Scientist: What surface of yeast Pet54 does this minibinder cover? The target sequence is: MKASSKAIKLVLDHLKSTGRVLGSVESGNSATISEKTASVNKQQQLQEKKPSVLQYRSYNPYLVKEDFLSILPENLYKKRGQFTNELDFQLMKVRDPKYFQFKDQYYLFFNDYNSLTEYIKLTKHSRINKIRVKMTPLAQPLPTLLTKLQRYSKNLYNAFRSSEQYFEGLNEKVDVSGEFTTNQLRSILDSVEEIENKSVLVWNIPTKLRSHDILNYFWFYNIRSSFKIYWDDEMKRNLRFISFENSHDAYRFKRNYHGLLAKELLTLSEKGDAADYSLEMDDSKILIEHLSE

The starting binder is: SDEVRELLERAMLLLHHAYWLIHYAEELADQGDYEHAIRLFNEALAILEKALDLLDQARKKAEELGDPSLAEKIRDEMKEARENLEQAEERIQRAEQKLKEK

Structure prediction before any mutation:
Amino acid sequence: MKASSKAIKLVLDHLKSTGRVLGSVESGNSATISEKTASVNKQQQLQEKKPSVLQYRSYNPYLVKEDFLSILPENLYKKRGQFTNELDFQLMKVRDPKYFQFKDQYYLFFNDYNSLTEYIKLTKHSRINKIRVKMTPLAQPLPTLLTKLQRYSKNLYNAFRSSEQYFEGLNEKVDVSGEFTTNQLRSILDSVEEIENKSVLVWNIPTKLRSHDILNYFWFYNIRSSFKIYWDDEMKRNLRFISFENSHDAYRFKRNYHGLLAKELLTLSEKGDAADYSLEMDDSKILIEHLSE
Amino acid sequence: SDEVRELLERAMLLLHHAYWLIHYAEELADQGDYEHAIRLFNEALAILEKALDLLDQARKKAEELGDPSLAEKIRDEMKEARENLEQAEERIQRAEQKLKEK
Repeated sequence: MKASSKAIKLVLDHLKSTGRVLGSVESGNSATISEKTASVNKQQQLQEKKPSVLQYRSYNPYLVKEDFLSILPENLYKKRGQFTNELDFQLMKVRDPKYFQFKDQYYLFFNDYNSLTEYIKLTKHSRINKIRVKMTPLAQPLPTLLTKLQRYSKNLYNAFRSSEQYFEGLNEKVDVSGEFTTNQLRSILDSVEEIENKSVLVWNIPTKLRSHDILNYFWFYNIRSSFKIYWDDEMKRNLRFISFENSHDAYRFKRNYHGLLAKELLTLSEKGDAADYSLEMDDSKILIEHLSE
Repeated sequence: SDEVRELLERAMLLLHHAYWLIHYAEELADQGDYEHAIRLFNEALAILEKALDLLDQARKKAEELGDPSLAEKIRDEMKEARENLEQAEERIQRAEQKLKEK
């Protein structure tokens, strides 16, 4: 099924388009006037350091690094004696910076461009879940990529710390300071991965459970922060960000509660407080997405 | 402009939620758990219908604001969401048939 987030992708693409109006004061309108200087802009872009990054577009939010390793053609490797471990890359699931929702794409970060080129050659005819892969080198220059990732990293770090920092940080513009280097890129990726390993998005925890109630009820999961990032009063749906002190507890939390009915969460409490909540609970399922998964 | 943005953000979140439900339901159906898969598919359908309503409202507002390019993009997205809704309905019927065969 194309359980396509094409709708989400189109919506996000338009929001970025109007984001030229919202947040990025770009000389884009001047750029149409400076089409005569297009050769200069092209030369500037060629002088800017390009990251060794492949983009893979997919509606499947469940892909992991092994999915990208397993599509390398074994017959070619066995004949050549080469092994995929030498094609080291870091996988990132691309998410929007406000709600951390999957953007139907993955980034593969390679150490150098030769490795990127070799991966493309080796996977040119491969398929993931019967869909022919199309790996495309990312055209964005390094400064643009770093700014985008820094915005995501900052919002994620703020959410990991507290709801107050998350909501305060949403209104602040993010200025990337310092040098635009591949070491800086690697540092951002490592810090993002560390936090994502310890974080989940949870649909439909009963809205009457406050953050204190969540911490008290889940006391042995070592929750660091928990708050709603989205609430839909008409549909009675909510999205909660929960971070943990360690990744084991994040994985264990998902394993134990993914697919549980929201009202069943309340019956795990002992007394009348749970009965009060259960009178008004809907039958929604609790759906848990681990951010690094 | 702000109203259109809010409608589109809400639609995006609901579409994402519905697609997560569909993915989970497909996994359950692949494992033979058709009863739970059917419930999740039906929940996803209800959410998709609301998201389509929000997209339609956003399309109308985009037309009122004189942005026909945006309105057309929203219309194309609504068409794709309707196709996903129809496919989910087919999966429900298949899962119901398989449940009866058990």

Colleague: Its helices lie across strands and loops where aromatic and aliphatic side chains sit among charged ones. All structures here are modelled, and the effects on binding are computed from them, not measured. Each variant is compared with the template, the best design so far.

Scientist: The binder's Leu13 rests on the target's Tyr99, Gln101 and Tyr230, its Gln87 grazes the target's N-terminus, and its Leu55 has no regular partner. Do L13I, L55V and Q87F help or hurt?

Colleague: Neither, by prediction, so the template stays. The pose shifts, Ile13 trades target Gln101 for Trp203, and Phe87 lies along target Ser4 to Ala7. Isoleucine probably preserves leucine's hydrophobic role.

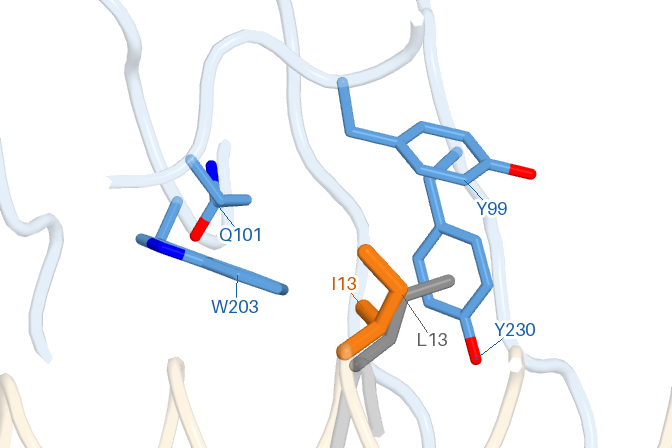
L13I near target Tyr99, Gln101, Trp203 and Tyr230, with the old binder overlaid on the new pose, the old side chain gray, the new orange and target residues blue. Dashes in these pictures mark polar contacts in a single prediction; the text goes by what most predictions agree on, which may be fewer bonds.

Scientist: The binder's His16 hydrogen-bonds to target Gln101, which Leu13 also touches. L13W with H16N: good idea or bad idea for binding?

Colleague: Neither, really. Predicted binding holds steady, and neither edit is kept. In a shifted pose, Trp13 spreads to target Trp203 and Arg237 through Leu239, while Asn16 hydrogen-bonds to target Ser5. Packing lost at the binder's Trp20, Tyr24 and Leu40 may offset those gains.

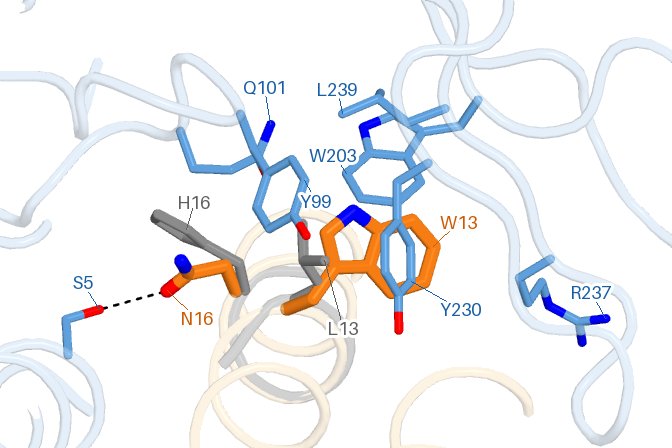
L13W and H16N with target Ser5, Tyr99, Gln101, Trp203 and Tyr230.

Scientist: The binder's Arg10 forms salt bridges with target Asp232 and Glu234, and its His17 sits against target Trp203 and Arg237. Is binding preserved with R10I, H17W and Q87V?

Colleague: No, it's predicted to fall, and the template stands. The complex is too uncertain to read contacts from. Lost charge pairing or tryptophan's bulk could be responsible.

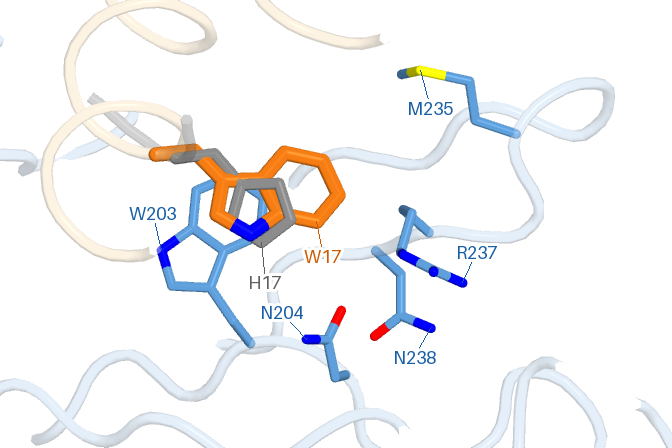
H17W, overlaid near target Trp203, Asn204 and Arg237.

Scientist: The binder's Met12 touches target Ile8 and Leu12, while Asn84 and Gln87, on its third helix, skim the target's N-terminus. Do M12R, N84R and Q87L help or hurt?

Colleague: They help predicted binding, and all three enter the template. The binder shifts, and Arg84 meets target Tyr59 and forms a salt bridge with Asp104. Arg12 and Leu87 find no lasting partner. The new charge pair is a plausible cause, though no edit is isolated.

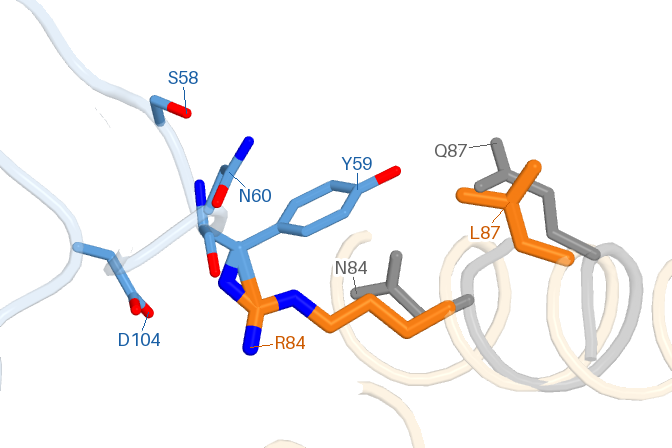
N84R and Q87L, overlaid near target Ser58, Tyr59 and Asp104.

Scientist: R10H changes the binder arginine facing the target's acidic pair, R12M changes one without a partner, and R84N changes the one at target Asp104. Good idea or bad idea?

Colleague: Bad idea; predicted binding drops sharply, and no reliable pose emerges. Histidine is mostly neutral and asparagine uncharged, so both acidic sites may lose their partners.

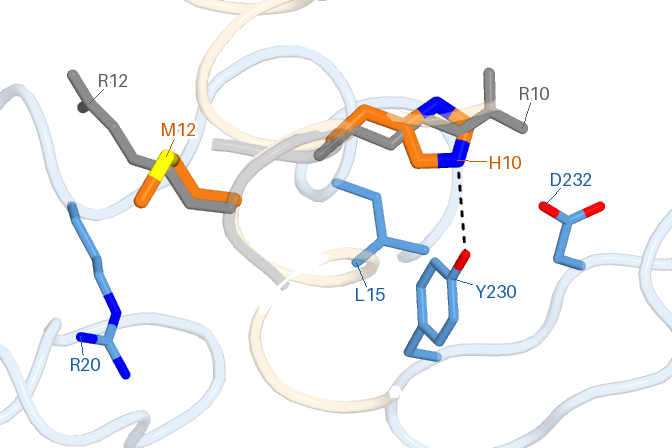
R10H and R12M, overlaid with target Leu15, Arg20, Tyr230 and Asp232.

Scientist: The binder's Glu9 pairs with target Lys98. Is binding preserved when E9A accompanies R12M and R84N?

Colleague: No, it's greatly reduced in the prediction, and the binder's placement is uncertain. Alanine cannot form a salt bridge, but its cost can't be separated from that of losing the arginines.

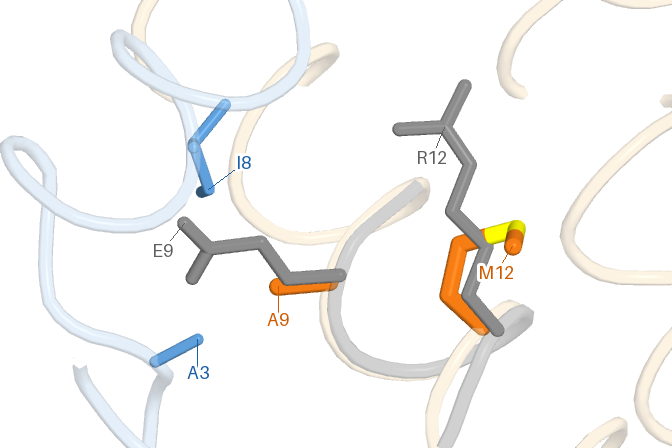
E9A and R12M, overlaid with target Ala3 and Ile8.

Scientist: Lys50, on the binder's second helix, pairs with target Glu234 and touches Met235. Does K50Q with R12M and R84N help or hurt?

Colleague: It hurts predicted binding badly, again without a dependable pose. None of these three variants is kept. Their shared edits suggest that Arg12, Arg84 or both matter, and the contacts point toward Arg84. However, each variant also disturbs another salt bridge.

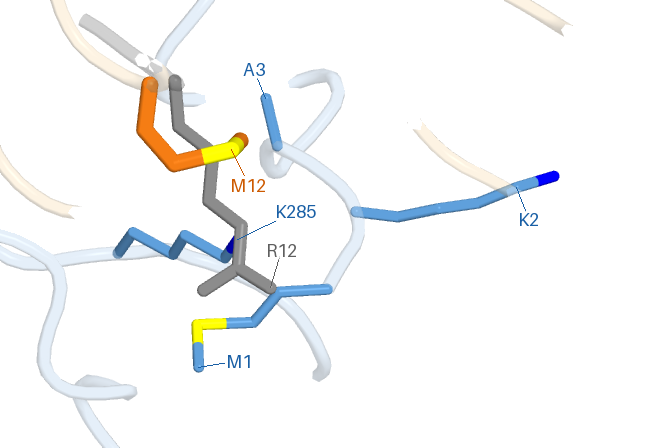
R12M, overlaid with target Met1, Lys2, Ala3 and Lys285.

Scientist: In the template, His17 leans on target Trp203 and hydrogen-bonds to Asn204 and Arg237. The binder's Tyr19 only brushes target Asp104. H17Y with Y19M: good idea or bad idea?

Colleague: Good idea, predicted affinity rises, and both are carried forward. Tyr17 keeps those contacts and extends to target Leu287, while Met19 has no consistent partner. Tyrosine may supply extra reach with a suitably placed polar group, a fit that bulkier tryptophan perhaps misses. Neither substitution appears alone, so that remains an inference.

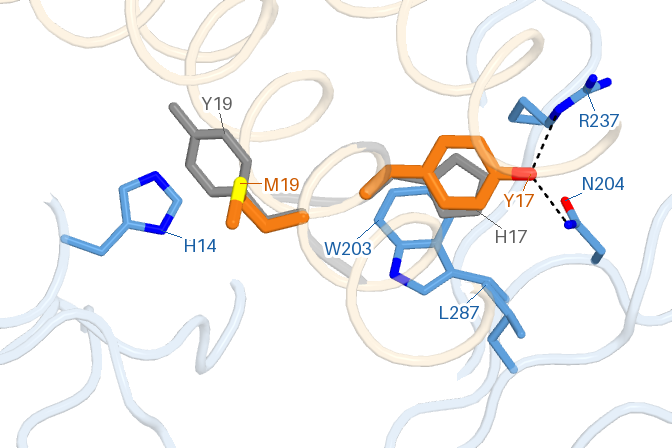
H17Y and Y19M, overlaid with target Trp203, Asn204, Arg237 and Leu287.

Scientist: The binder's Glu96, on its third helix, also lacks a partner. Is binding preserved in the M19K, E96L variant?

Colleague: Yes, essentially preserved in the model, and the template is unchanged. Lys19 forms a salt bridge with target Asp104 as the pose shifts. That may add little because the template already engages this aspartate through Arg84.

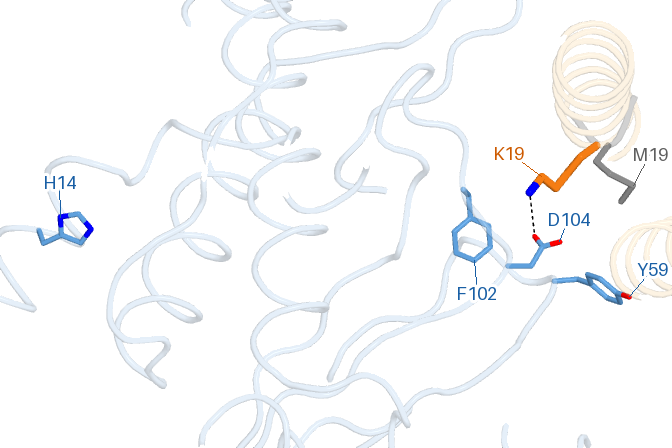
M19K with target His14, Tyr59, Phe102 and Asp104.

Scientist: Glu89, on the same binder helix as Glu96, makes no sustained contact. Does E89Q help or hurt?

Colleague: Neither, as computed, so it isn't kept. Gln89 doesn't engage the target either, which probably explains why the charge matters little.

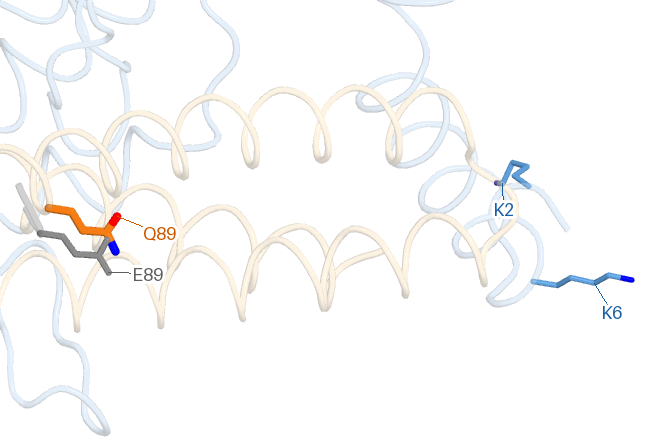
E89Q with target Lys2 and Lys6.

Scientist: The binder's His16 now touches target Gln101 and hydrogen-bonds to the Phe102 backbone, while its Glu80 hardly reaches target Tyr59. H16Y with E80W: good idea or bad idea?

Colleague: Good idea, modelled affinity rises, and this becomes the template. In a shifted pose, Tyr16 nestles among target Gln101, Leu201, Trp203 and Leu239 and hydrogen-bonds to Glu289. Trp80 covers target Arg57 and Ser58 and hydrogen-bonds to Asp104. Both rings probably bury more surface while satisfying a polar group, and either could drive the gain.

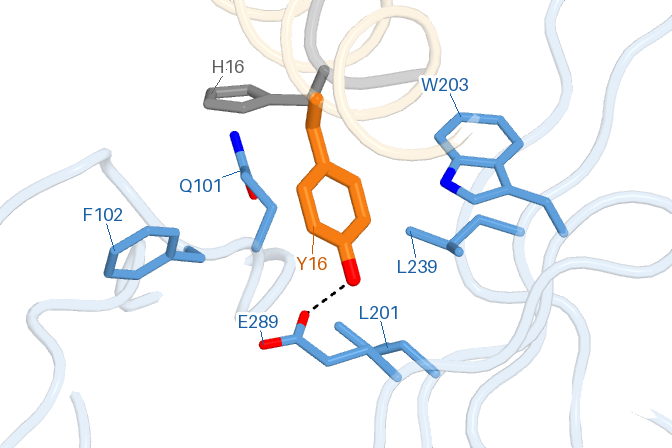
H16Y with target Gln101, Phe102, Leu201, Trp203, Leu239 and Glu289.

Scientist: The binder's Glu9 pairs with target Lys98 and now touches Tyr99, while its Arg91 has no stable contact. Is binding preserved with E9F and R91K?

Colleague: No, it's predicted to be far weaker, so both are dropped. Phe9 lies against target Tyr99 and Tyr230, but the salt bridge is gone, the binder moves, and Tyr16 leaves target Leu201 and Leu239. Lys91 remains unengaged, making E9F the likelier cause.

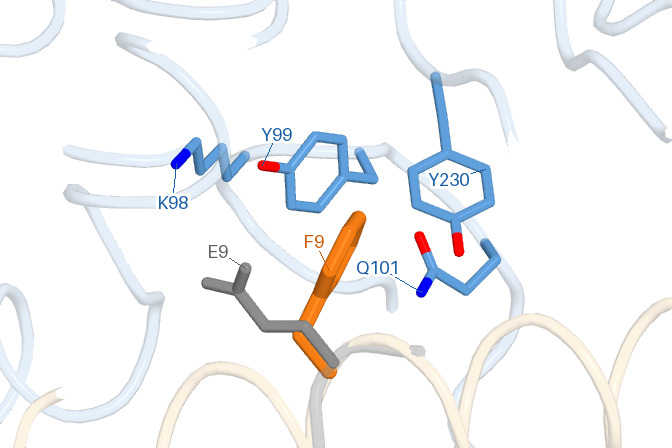
E9F with target Lys98, Tyr99, Gln101 and Tyr230.

Scientist: The binder's Leu13 still sits on target Tyr99, Gln101 and Tyr230. Does L13T alone help or hurt?

Colleague: It hurts predicted binding, so leucine stays. Thr13 touches target Trp203 and Tyr230, and the shifted pose pulls Tyr16 off target Leu201 and Trp203. Since the isoleucine and tryptophan variants hold level, threonine is probably too small or polar for this aromatic patch.

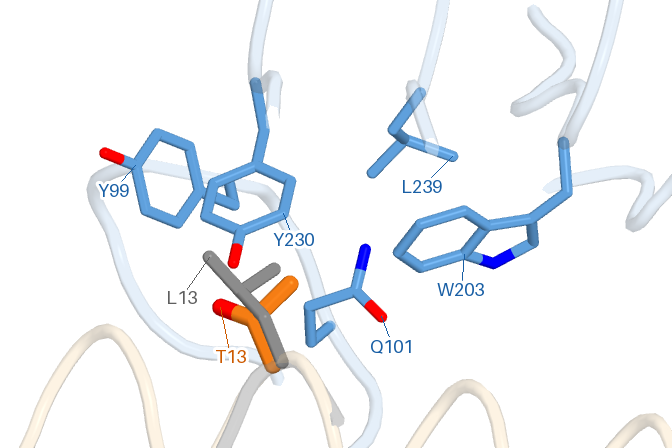
L13T with target Tyr99, Gln101, Trp203 and Tyr230.

Scientist: The binder's Trp20 contacts target Pro61, Tyr62, His258 and Glu289, and its Arg84 pairs with target Asp104. W20R with R84M: good idea or bad idea?

Colleague: Bad idea; computed binding drops, and the template stands. The pose shifts, with Arg20 hydrogen-bonding to target Tyr62 and pairing with Glu289, while Met84 has no partner. The binder's Arg12 takes over target Asp104. These new pairs apparently cannot make up for losing the broad ring, Arg84 or both.

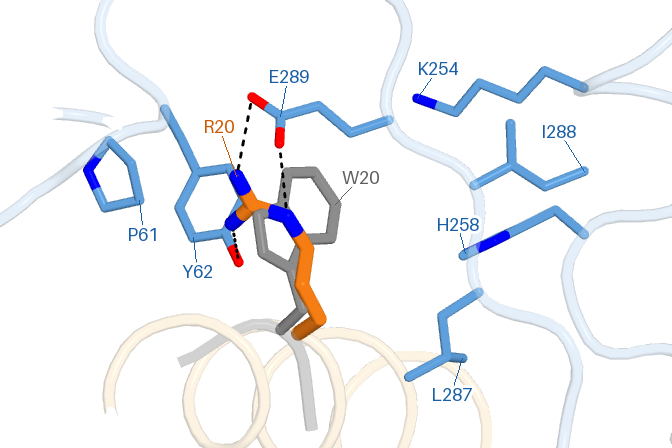
W20R with target Pro61, Tyr62, His258, Leu287 and Glu289.

Scientist: Which design comes out best?

Colleague: The one carrying M12R, H16Y, H17Y, Y19M, E80W, N84R and Q87L. It has a confidently modelled interface and is predicted to bind far better than the start. Its sequence is: SDEVRELLERARLLLYYAMWLIHYAEELADQGDYEHAIRLFNEALAILEKALDLLDQARKKAEELGDPSLAEKIRDEMKWARERLELAEERIQRAEQKLKEK

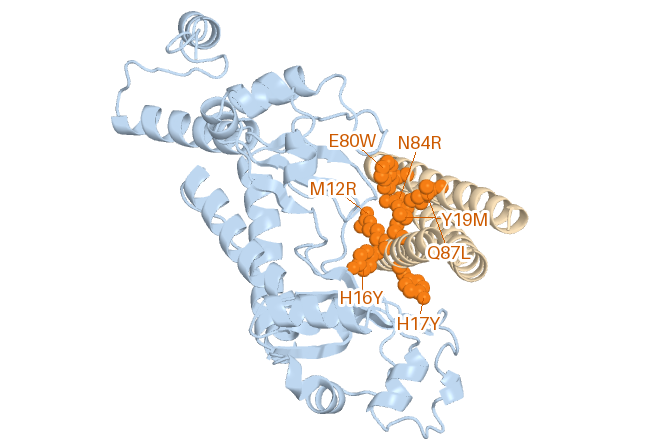
The whole final complex, with the target pale blue, the binder pale orange and side chains that differ from the start as orange spheres.

Scientist: So what does this target want from a binder?

Colleague: The predictions favor a first helix with a hydrophobic, largely aromatic face. That means a sizeable nonpolar residue at binder position 13, tyrosines at 16 and 17 that cover target Trp203 while making hydrogen bonds, and tryptophan at 20 against target Pro61 and Tyr62.

Around that face, they favor complementary charges: binder Glu9 with target Lys98, and binder Arg10 and Lys50 at the target's Asp232 and Glu234 patch. On the third helix, Trp80 and Arg84 converge on target Asp104. Most of this rests on combined edits, so individual contributions are uncertain.

They argue against a small polar residue at 13, removing the established salt bridges, or giving up Trp20 and Arg84 together. An added contact is not enough by itself, especially if the binder shifts and loosens the packing it already has.